The target is a Trm112p-like protein from Planctomycetota, or possibly one domain of it.

Target sequence: MLDEKLLRLVQCPISGQTLQISPAALIVALNEKIAQGLVRDASDQLVESALDQGLTTADGARLYPVRGGIPTLIADAAIELERQEVG

The site spanned a helical face (Ala25 to Gln36), the neighbouring Gln20 to Pro23 stretch, the turn around Gly60 and a loop from Glu80 to Gln84. The binder was a 126-residue nanobody, numbered sequentially rather than by an antibody scheme.

Starting design: QVQLVESGGGLVQAGGSLRLSCAASGNIGSFNVVGWYRQTPGSQRELVATIVRIGRLGAGNTNYVDSVKGRFTISGDNAKNTVYLQMSSLKPEDTAVYYCNLESYPGGSPEGYNYWGQGTQVTVSS

Predicted complex (target, then binder):
């Protein structure tokens, strides 16, 4: 059973948007930041384990971790990627 | 629509320095990869340096071709859509047209879209 069939059944728990497999280059870059202790999830908890894959919302704003083929589709576990309007 | 404008090229004596800028306009997305490439007549474009940008998480990895390590530094300004290439200890072999490339991943797409600037000439005299 391929993960692609599962992807059609899941949506962002916050917005209802469809999810796509994150670019591989993003996961490599994100894992480096995770190893440096520089990534926190939406609940402000330190992300301590590397991701195998990610699921990105259609607007590109949020990423959900995938480890061992199992996505963590919980609002508090999201990694927010979109910059906020801040001077 | 994304547009890239390179600037900072020019004529410089060997041993000198230049700073190239790549300013991006348009919707480039939160995650993108910016690269500097160079090309001499009759050759294919050569990758020089890359920088990963990860939206609110800032800059990720940088990479360099061996021939410029220790002499060139790629950097980004998180507050602007601008990437820089600081070139020091320039050699005549660095003479080329330098192009900026942006690989954008809009809408969470796993596939990247590549955009190129028009290039800026760097000439290093001996």
């Amino acid at each position: 059973m391929l993960d692609e069939k599962l992807l059609r059944l899941v949506q962002c728990p916050i917005s209802g948007q469809t999810l796509q497999i994150s670019p591989a280059a993003l996961i490599v870059a994100l894992n480096e930041k995770i190893a440096q202790g520089l990534v926190r999830d939406a609940s402000d908890q330190l992300v301590e384990s590397a991701l195998d894959q990610g699921l990105t919302t259609a607007d590109g704003a949020r990423l959900y971790p995938v480890r061992g083929g199992i996505p963590t589709l919980i609002a508090d576990a999201a990694i927010e990627l979109e910059r906020q309007e801040v001077g | 629509q994304v547009q890239l404008v390179e600037s900072g090229g020019g004529l410089v004596q060997a041993g000198g320095s230049l700073r190239l800028s790549c300013a991006a306009s348009g919707n480039i997305g939160s995650f993108n990869v910016v690269g500097w490439y160079r090309q001499t007549p009759g050759s294919q474009r050569e990758l020089v340096a890359t920088i990963v940008r990860i939206g609110r998480l800032g800059a990720g990895n940088t990479n360099y071709v061996d021939s410029v390590k220790g002499r060139f530094t790629i950097s980004g300004d998180n507050a602007k859509n601008t990437v820089y290439l600081q070139m020091s200890s320039l050699k005549p072999e660095d003479t080329a047209v330098y192009y900026c490339n942006l690989e954008s991943y809009p809408g969470g797409s796993p596939e990247g879209y590549n955009y190129w600037g028009q290039g800026t000439q760097v000439t290093v005299s001996s």

All structures and effects described here came from prediction and may not reflect real binding. Mutations always refer to the binder, and each variant was built on the current lead and compared with it.

With S30N/S109N, predicted affinity rose above that of the starting design. In CDR1, Ser30 had only rested against target Leu81, whereas the longer Asn30 also reached Glu82 and hydrogen-bonded to the backbone of Gly60 and Arg83. Asn109 in CDR3 simply kept the backbone bond to target Gln20. The contacts suggested position 30 as the cause, though neither mutation was tested alone. Both were carried forward.

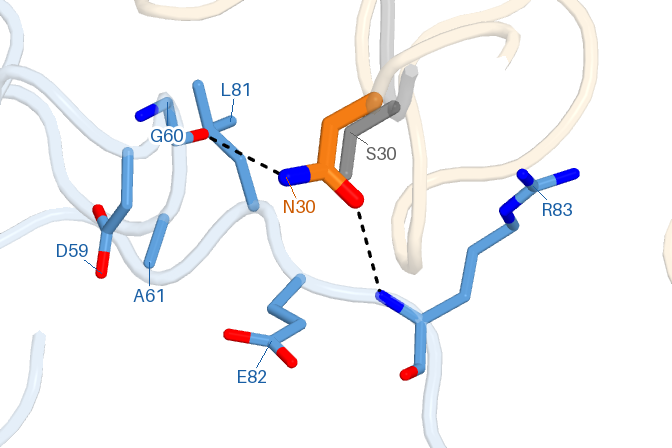
S30N near target Gly60, Leu81, Glu82 and Arg83, with the old side chain gray, the new one orange and target residues blue. Dashes in these pictures mark polar contacts in a single prediction; the text counts only contacts that most of the models share.

The sequence containing V33I/V52P/S104L was predicted to bind far more loosely. Val52 in CDR2 had grazed target Ala29, and the other positions had made no steady contact. The variant could not be placed reliably, so the cause was unclear.

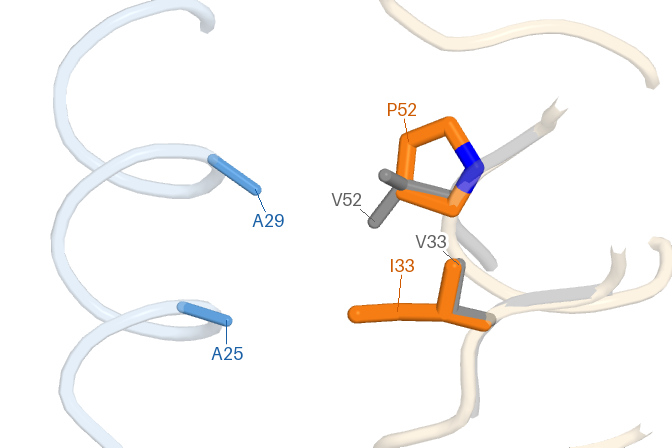
V52P and V33I laid onto the earlier pose, near target Ala25 and Ala29.

F31M, taken alone, was expected to bind much less tightly. The CDR1 ring of Phe31 had lain against target Pro23, Ala25 and Leu26, and with methionine no dependable complex emerged. This nonpolar patch probably suited a flat, rigid ring better than a flexible chain.

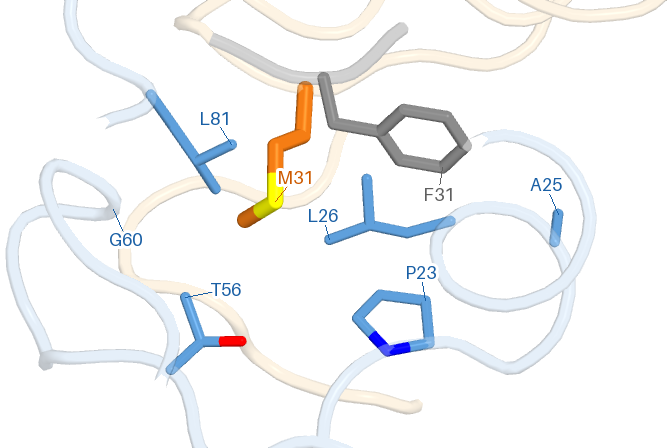
F31M beside target Pro23, Ala25 and Leu26.

R53I/G55A/S104L left the nanobody a stronger predicted binder. R53I removed a positive charge near target Arg83, and Ala55 added a methyl group against that same arginine, while Leu104 made no steady contact. Elsewhere, binder Ile54 traded target Lys33 for Leu26, Arg56 reached target Gln84, and Asn78 hydrogen-bonded to target Arg83. Less repulsion and closer packing may both have helped. The trio joined the current lead.

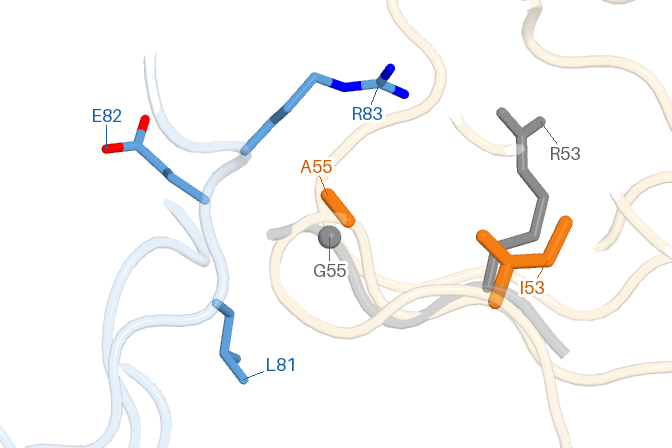
G55A and R53I near target Leu81, Glu82 and Arg83.

F31W/V33I/L57S was modelled to associate far less readily. The larger Trp31 kept target Pro23 and Leu26 but lost Ala25, which Ile33 now touched. Ser57 preserved the contacts with target Lys33, while binder Asn78 lost its bond to Arg83. Tryptophan may have fitted the patch poorly, but it was not tested separately.

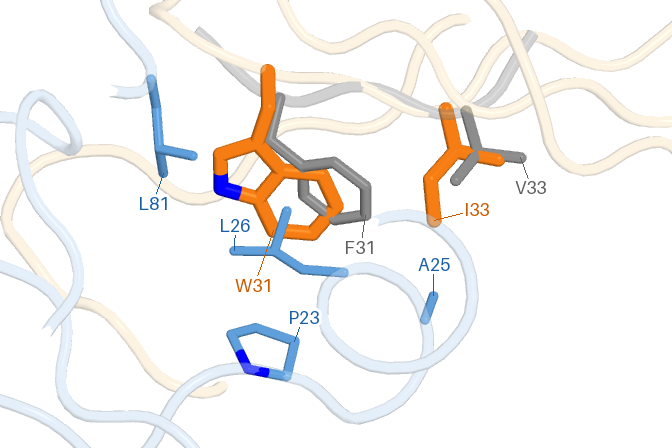
F31W and V33I by target Pro23, Ala25 and Leu26.

When I54L/Y105A/G108Y was applied, predicted binding fell sharply. Ile54 had covered Leu26, Ala29 and Leu30 on the target helix, but leucine kept only Ala29. Ala105 lost the tyrosine's contact with target Pro23, and Tyr108 merely brushed Asp59. Reduced nonpolar packing was a likely cause.

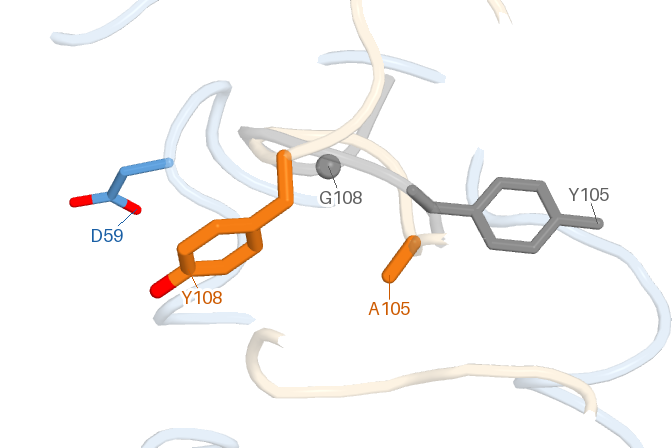
G108Y and Y105A near target Asp59, with the old binder laid onto the new pose.

With N30R, predicted affinity was greatly lowered. Arginine formed a salt bridge with target Glu82 and bonded to the backbone of Asp59 in place of Gly60. The contacts did not explain so large a loss, though the compact amide may have fitted better between these loops.

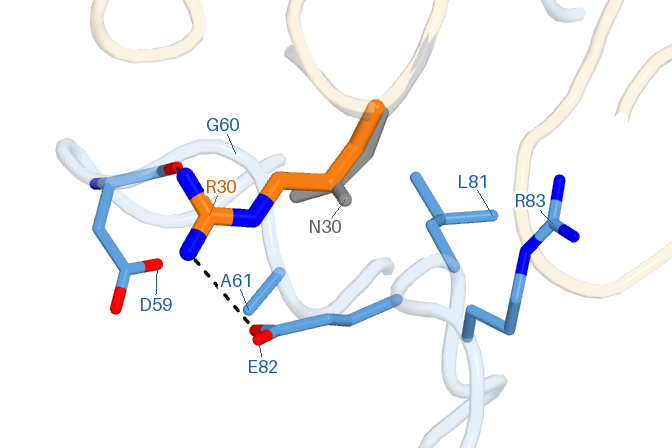
N30R among target Asp59, Gly60, Leu81 and Glu82.

The sequence containing I54L/Y105V/P110M bound more loosely in the prediction. Leu54 again lost target Leu26 and Leu30, Val105 held on to Pro23, and Met110 made no steady contact. Binder Arg56 and Asn78 also lost hydrogen bonds to target Leu81 and Arg83, respectively. The repeated loss of helix contact suggested that isoleucine's branching mattered.

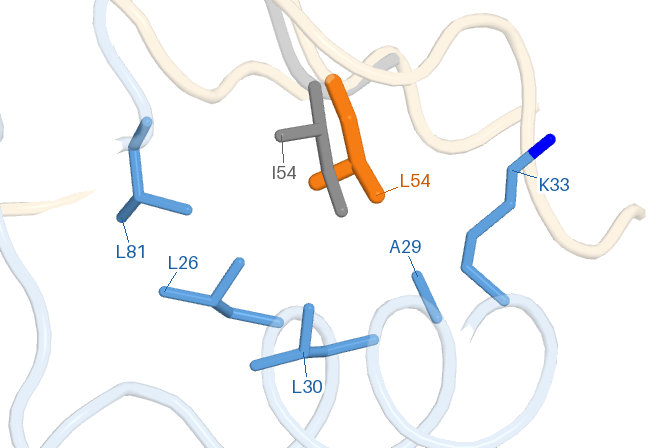
I54L facing target Leu26, Ala29 and Leu30.

The V52I/R56K variant was expected to bind far less tightly and had no trustworthy placement. Val52 had sat against target Ala29, while Arg56 had run along Glu80, Leu81, Glu82 and Gln84, hydrogen-bonding to the loop's backbone. Lysine kept the charge but lacked arginine's broad hydrogen-bonding group, and isoleucine added bulk; either could have been responsible.

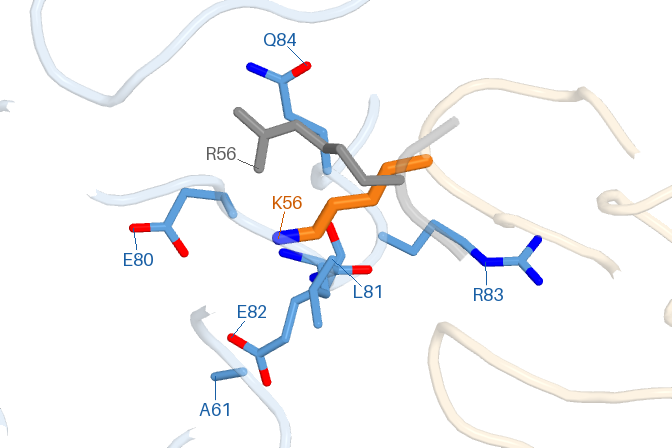
R56K laid onto the earlier pose, along target Glu80 to Gln84.

A55I/L57Q/G108Y made for a much weaker predicted binder, without a settled pose. Ala55 had lain against target Arg83, Leu57 against Lys33 and Gly108 lightly around Pro23. Crowding at the formerly small positions was plausible but unproven.

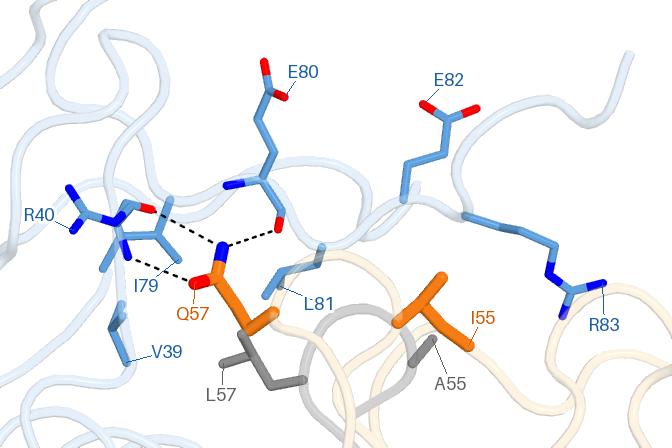
L57Q and A55I near target Val39, Arg40 and Arg83.

The G107H variant was modelled to associate about as readily as the current lead. Where the CDR3 glycine had skimmed the surface, histidine hydrogen-bonded to target Thr18 and lay against Leu19, Gln20 and Ala58. These extra contacts brought no clear gain, and the mutation was not kept.

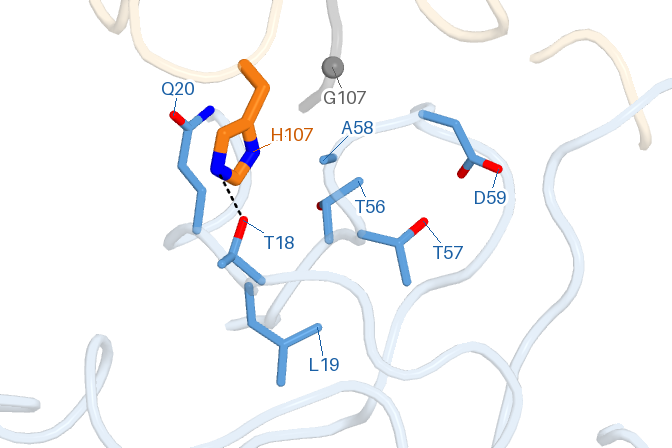
G107H by target Thr18, Leu19, Gln20 and Ala58.

Once F31G/L57Y was introduced, predicted binding went down steeply. Tyr57 added target Leu30 and Val39 to its Lys33 contact, but Gly31 left the Pro23, Ala25 and Leu26 patch without its ring. That loss probably outweighed anything tyrosine offered.

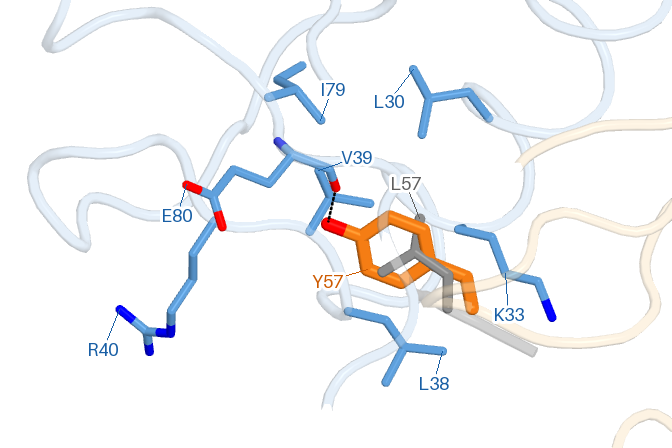
L57Y near target Leu30, Lys33 and Val39.

For F31E/G107F, computed affinity was far lower, and no reliable complex formed. Glu31 replaced the ring on the target's nonpolar patch with a charge, and Phe107 added bulk where glycine had skirted target Ala58. The earlier results at position 31 made glutamate the likelier cause.

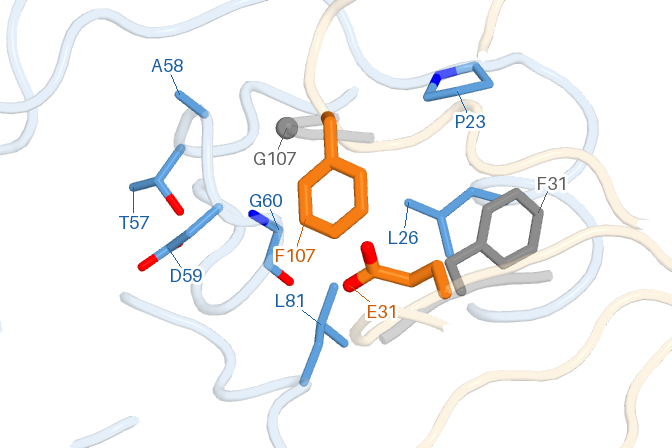
G107F and F31E near target Pro23, Leu26 and Ala58.

The sequence containing L57P/G107P was predicted to bind much more loosely and could not be positioned with confidence. Leu57 had used its backbone to hydrogen-bond to target Lys33, and Gly107 had allowed a flexible turn in CDR3. Proline restricts the backbone and may have distorted either loop.

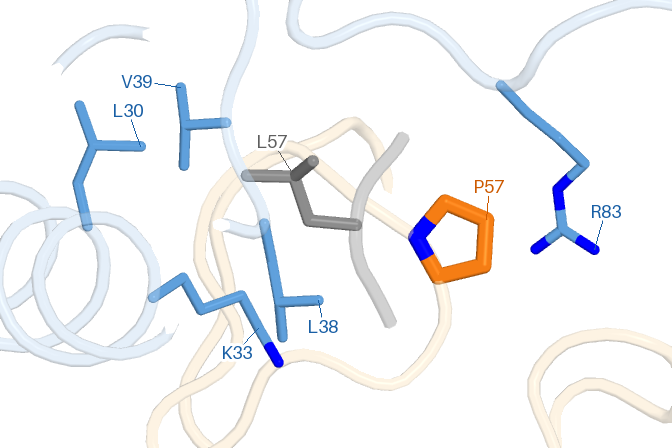
L57P laid onto the earlier pose, near target Leu30, Lys33 and Val39.

On its own, G107L was expected to bind less tightly. Leucine settled against target Thr56 and Ala58, firming up glycine's faint contact. Since histidine had been tolerated, size alone was not the explanation; this fairly polar edge may have suited a greasy side chain poorly.

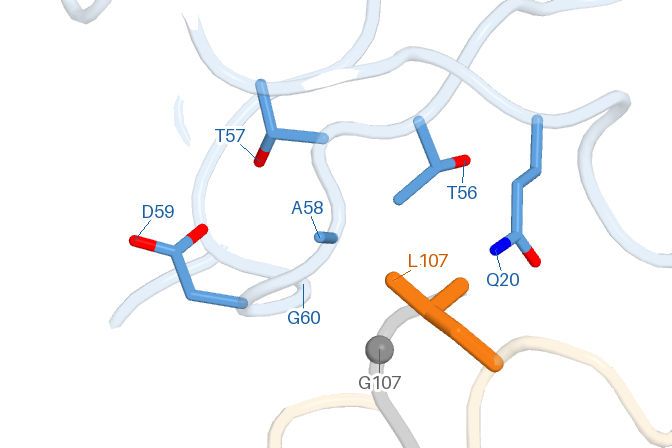
G107L beside target Thr56 and Ala58.

R56L left a far weaker binder in the model. Leucine still lay along target Glu80 to Arg83 and kept the backbone pairing with Leu81, but lost Gln84 and the hydrogen bond to the Glu82 backbone. Binder Ala55 also came off target Arg83. Packing apparently could not replace arginine's polar tip beside this acidic loop.

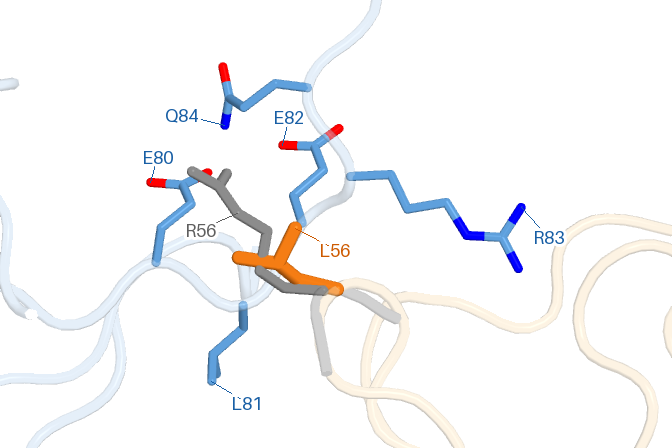
R56L along target Glu80 to Gln84.

The V52P variant was predicted to associate more readily. Proline sat against target Ala29 as valine had, while binder Phe31 lost target Pro23 and Asn78 lost a backbone bond to Arg83. The contacts did not explain the gain, although proline may have steadied CDR2. Its earlier poor showing had come with other mutations and on a different lead. V52P was carried forward.

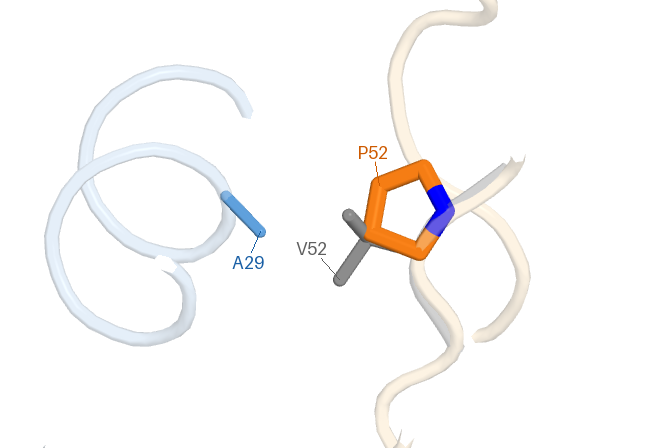
V52P beside target Ala29.

When P52L/R56K was applied, predicted binding dropped heavily and the pose became unreliable. Leucine put more bulk opposite target Ala29, and lysine replaced the arginine that had bonded to Gln84 and the Glu82 backbone. Once more, the effect of R56K could not be separated from that of a larger residue at 52.

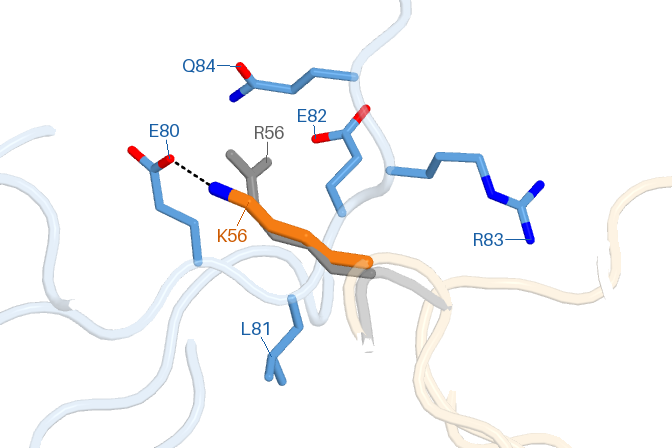
R56K near target Glu80, Glu82 and Gln84.

With R56Y, predicted affinity was much lower. The binder shifted, tyrosine touched only target Gln84, and the hydrogen bonds from this position disappeared, along with the Ala55 contact on target Arg83. A stiff ring seemed unable to follow the loop as arginine had.

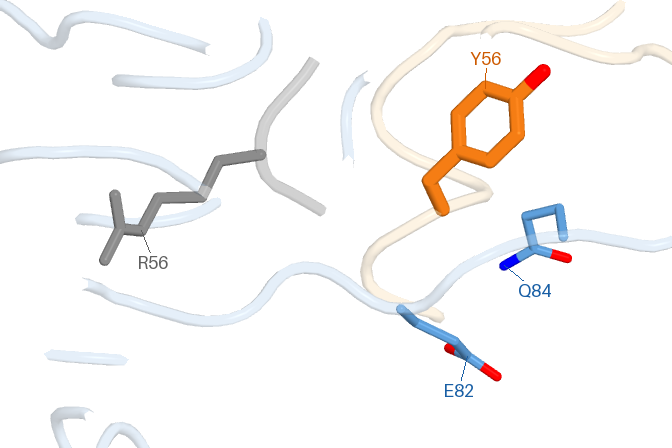
R56Y near target Glu82 and Gln84, with the old binder laid onto the new pose.

The best design overall was the V52P variant, carrying S30N/V52P/R53I/G55A/S104L/S109N. It had a confidently modelled interface and was predicted to bind far better than the starting design.

Final design: QVQLVESGGGLVQAGGSLRLSCAASGNIGNFNVVGWYRQTPGSQRELVATIPIIARLGAGNTNYVDSVKGRFTISGDNAKNTVYLQMSSLKPEDTAVYYCNLELYPGGNPEGYNYWGQGTQVTVSS

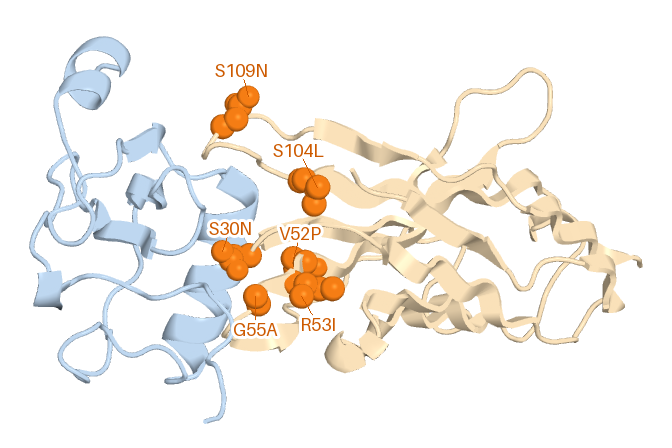
The final complex, with the target pale blue, the binder pale orange and side chains that differ from the start as orange spheres.

The predictions favored a binder that gripped both the target's helix and its Glu80 to Gln84 loop. On the helix, they preferred Phe31 over target Ala25 and Leu26, a compact Pro52 at Ala29, and a branched Ile54 across Leu26, Ala29 and Leu30. On the loop, they preferred the long, hydrogen-bonding Arg56, with the short amide of Asn30 linking it to target Gly60. A small Ala55 and an uncharged residue at 53 suited target Arg83, though these were only tested together. Binder Leu57, Ala59 and Asn61 added hydrogen bonds to target Lys33 and Glu32, and Tyr105 covered target Pro23.

The predictions disfavored every variant that replaced Phe31, Ile54 or Arg56, even conservatively, as well as arginine at 30 and those with larger side chains at 52. Extra contacts from position 107 brought no predicted benefit, and even a new salt bridge at 30 did not make up for losing the asparagine.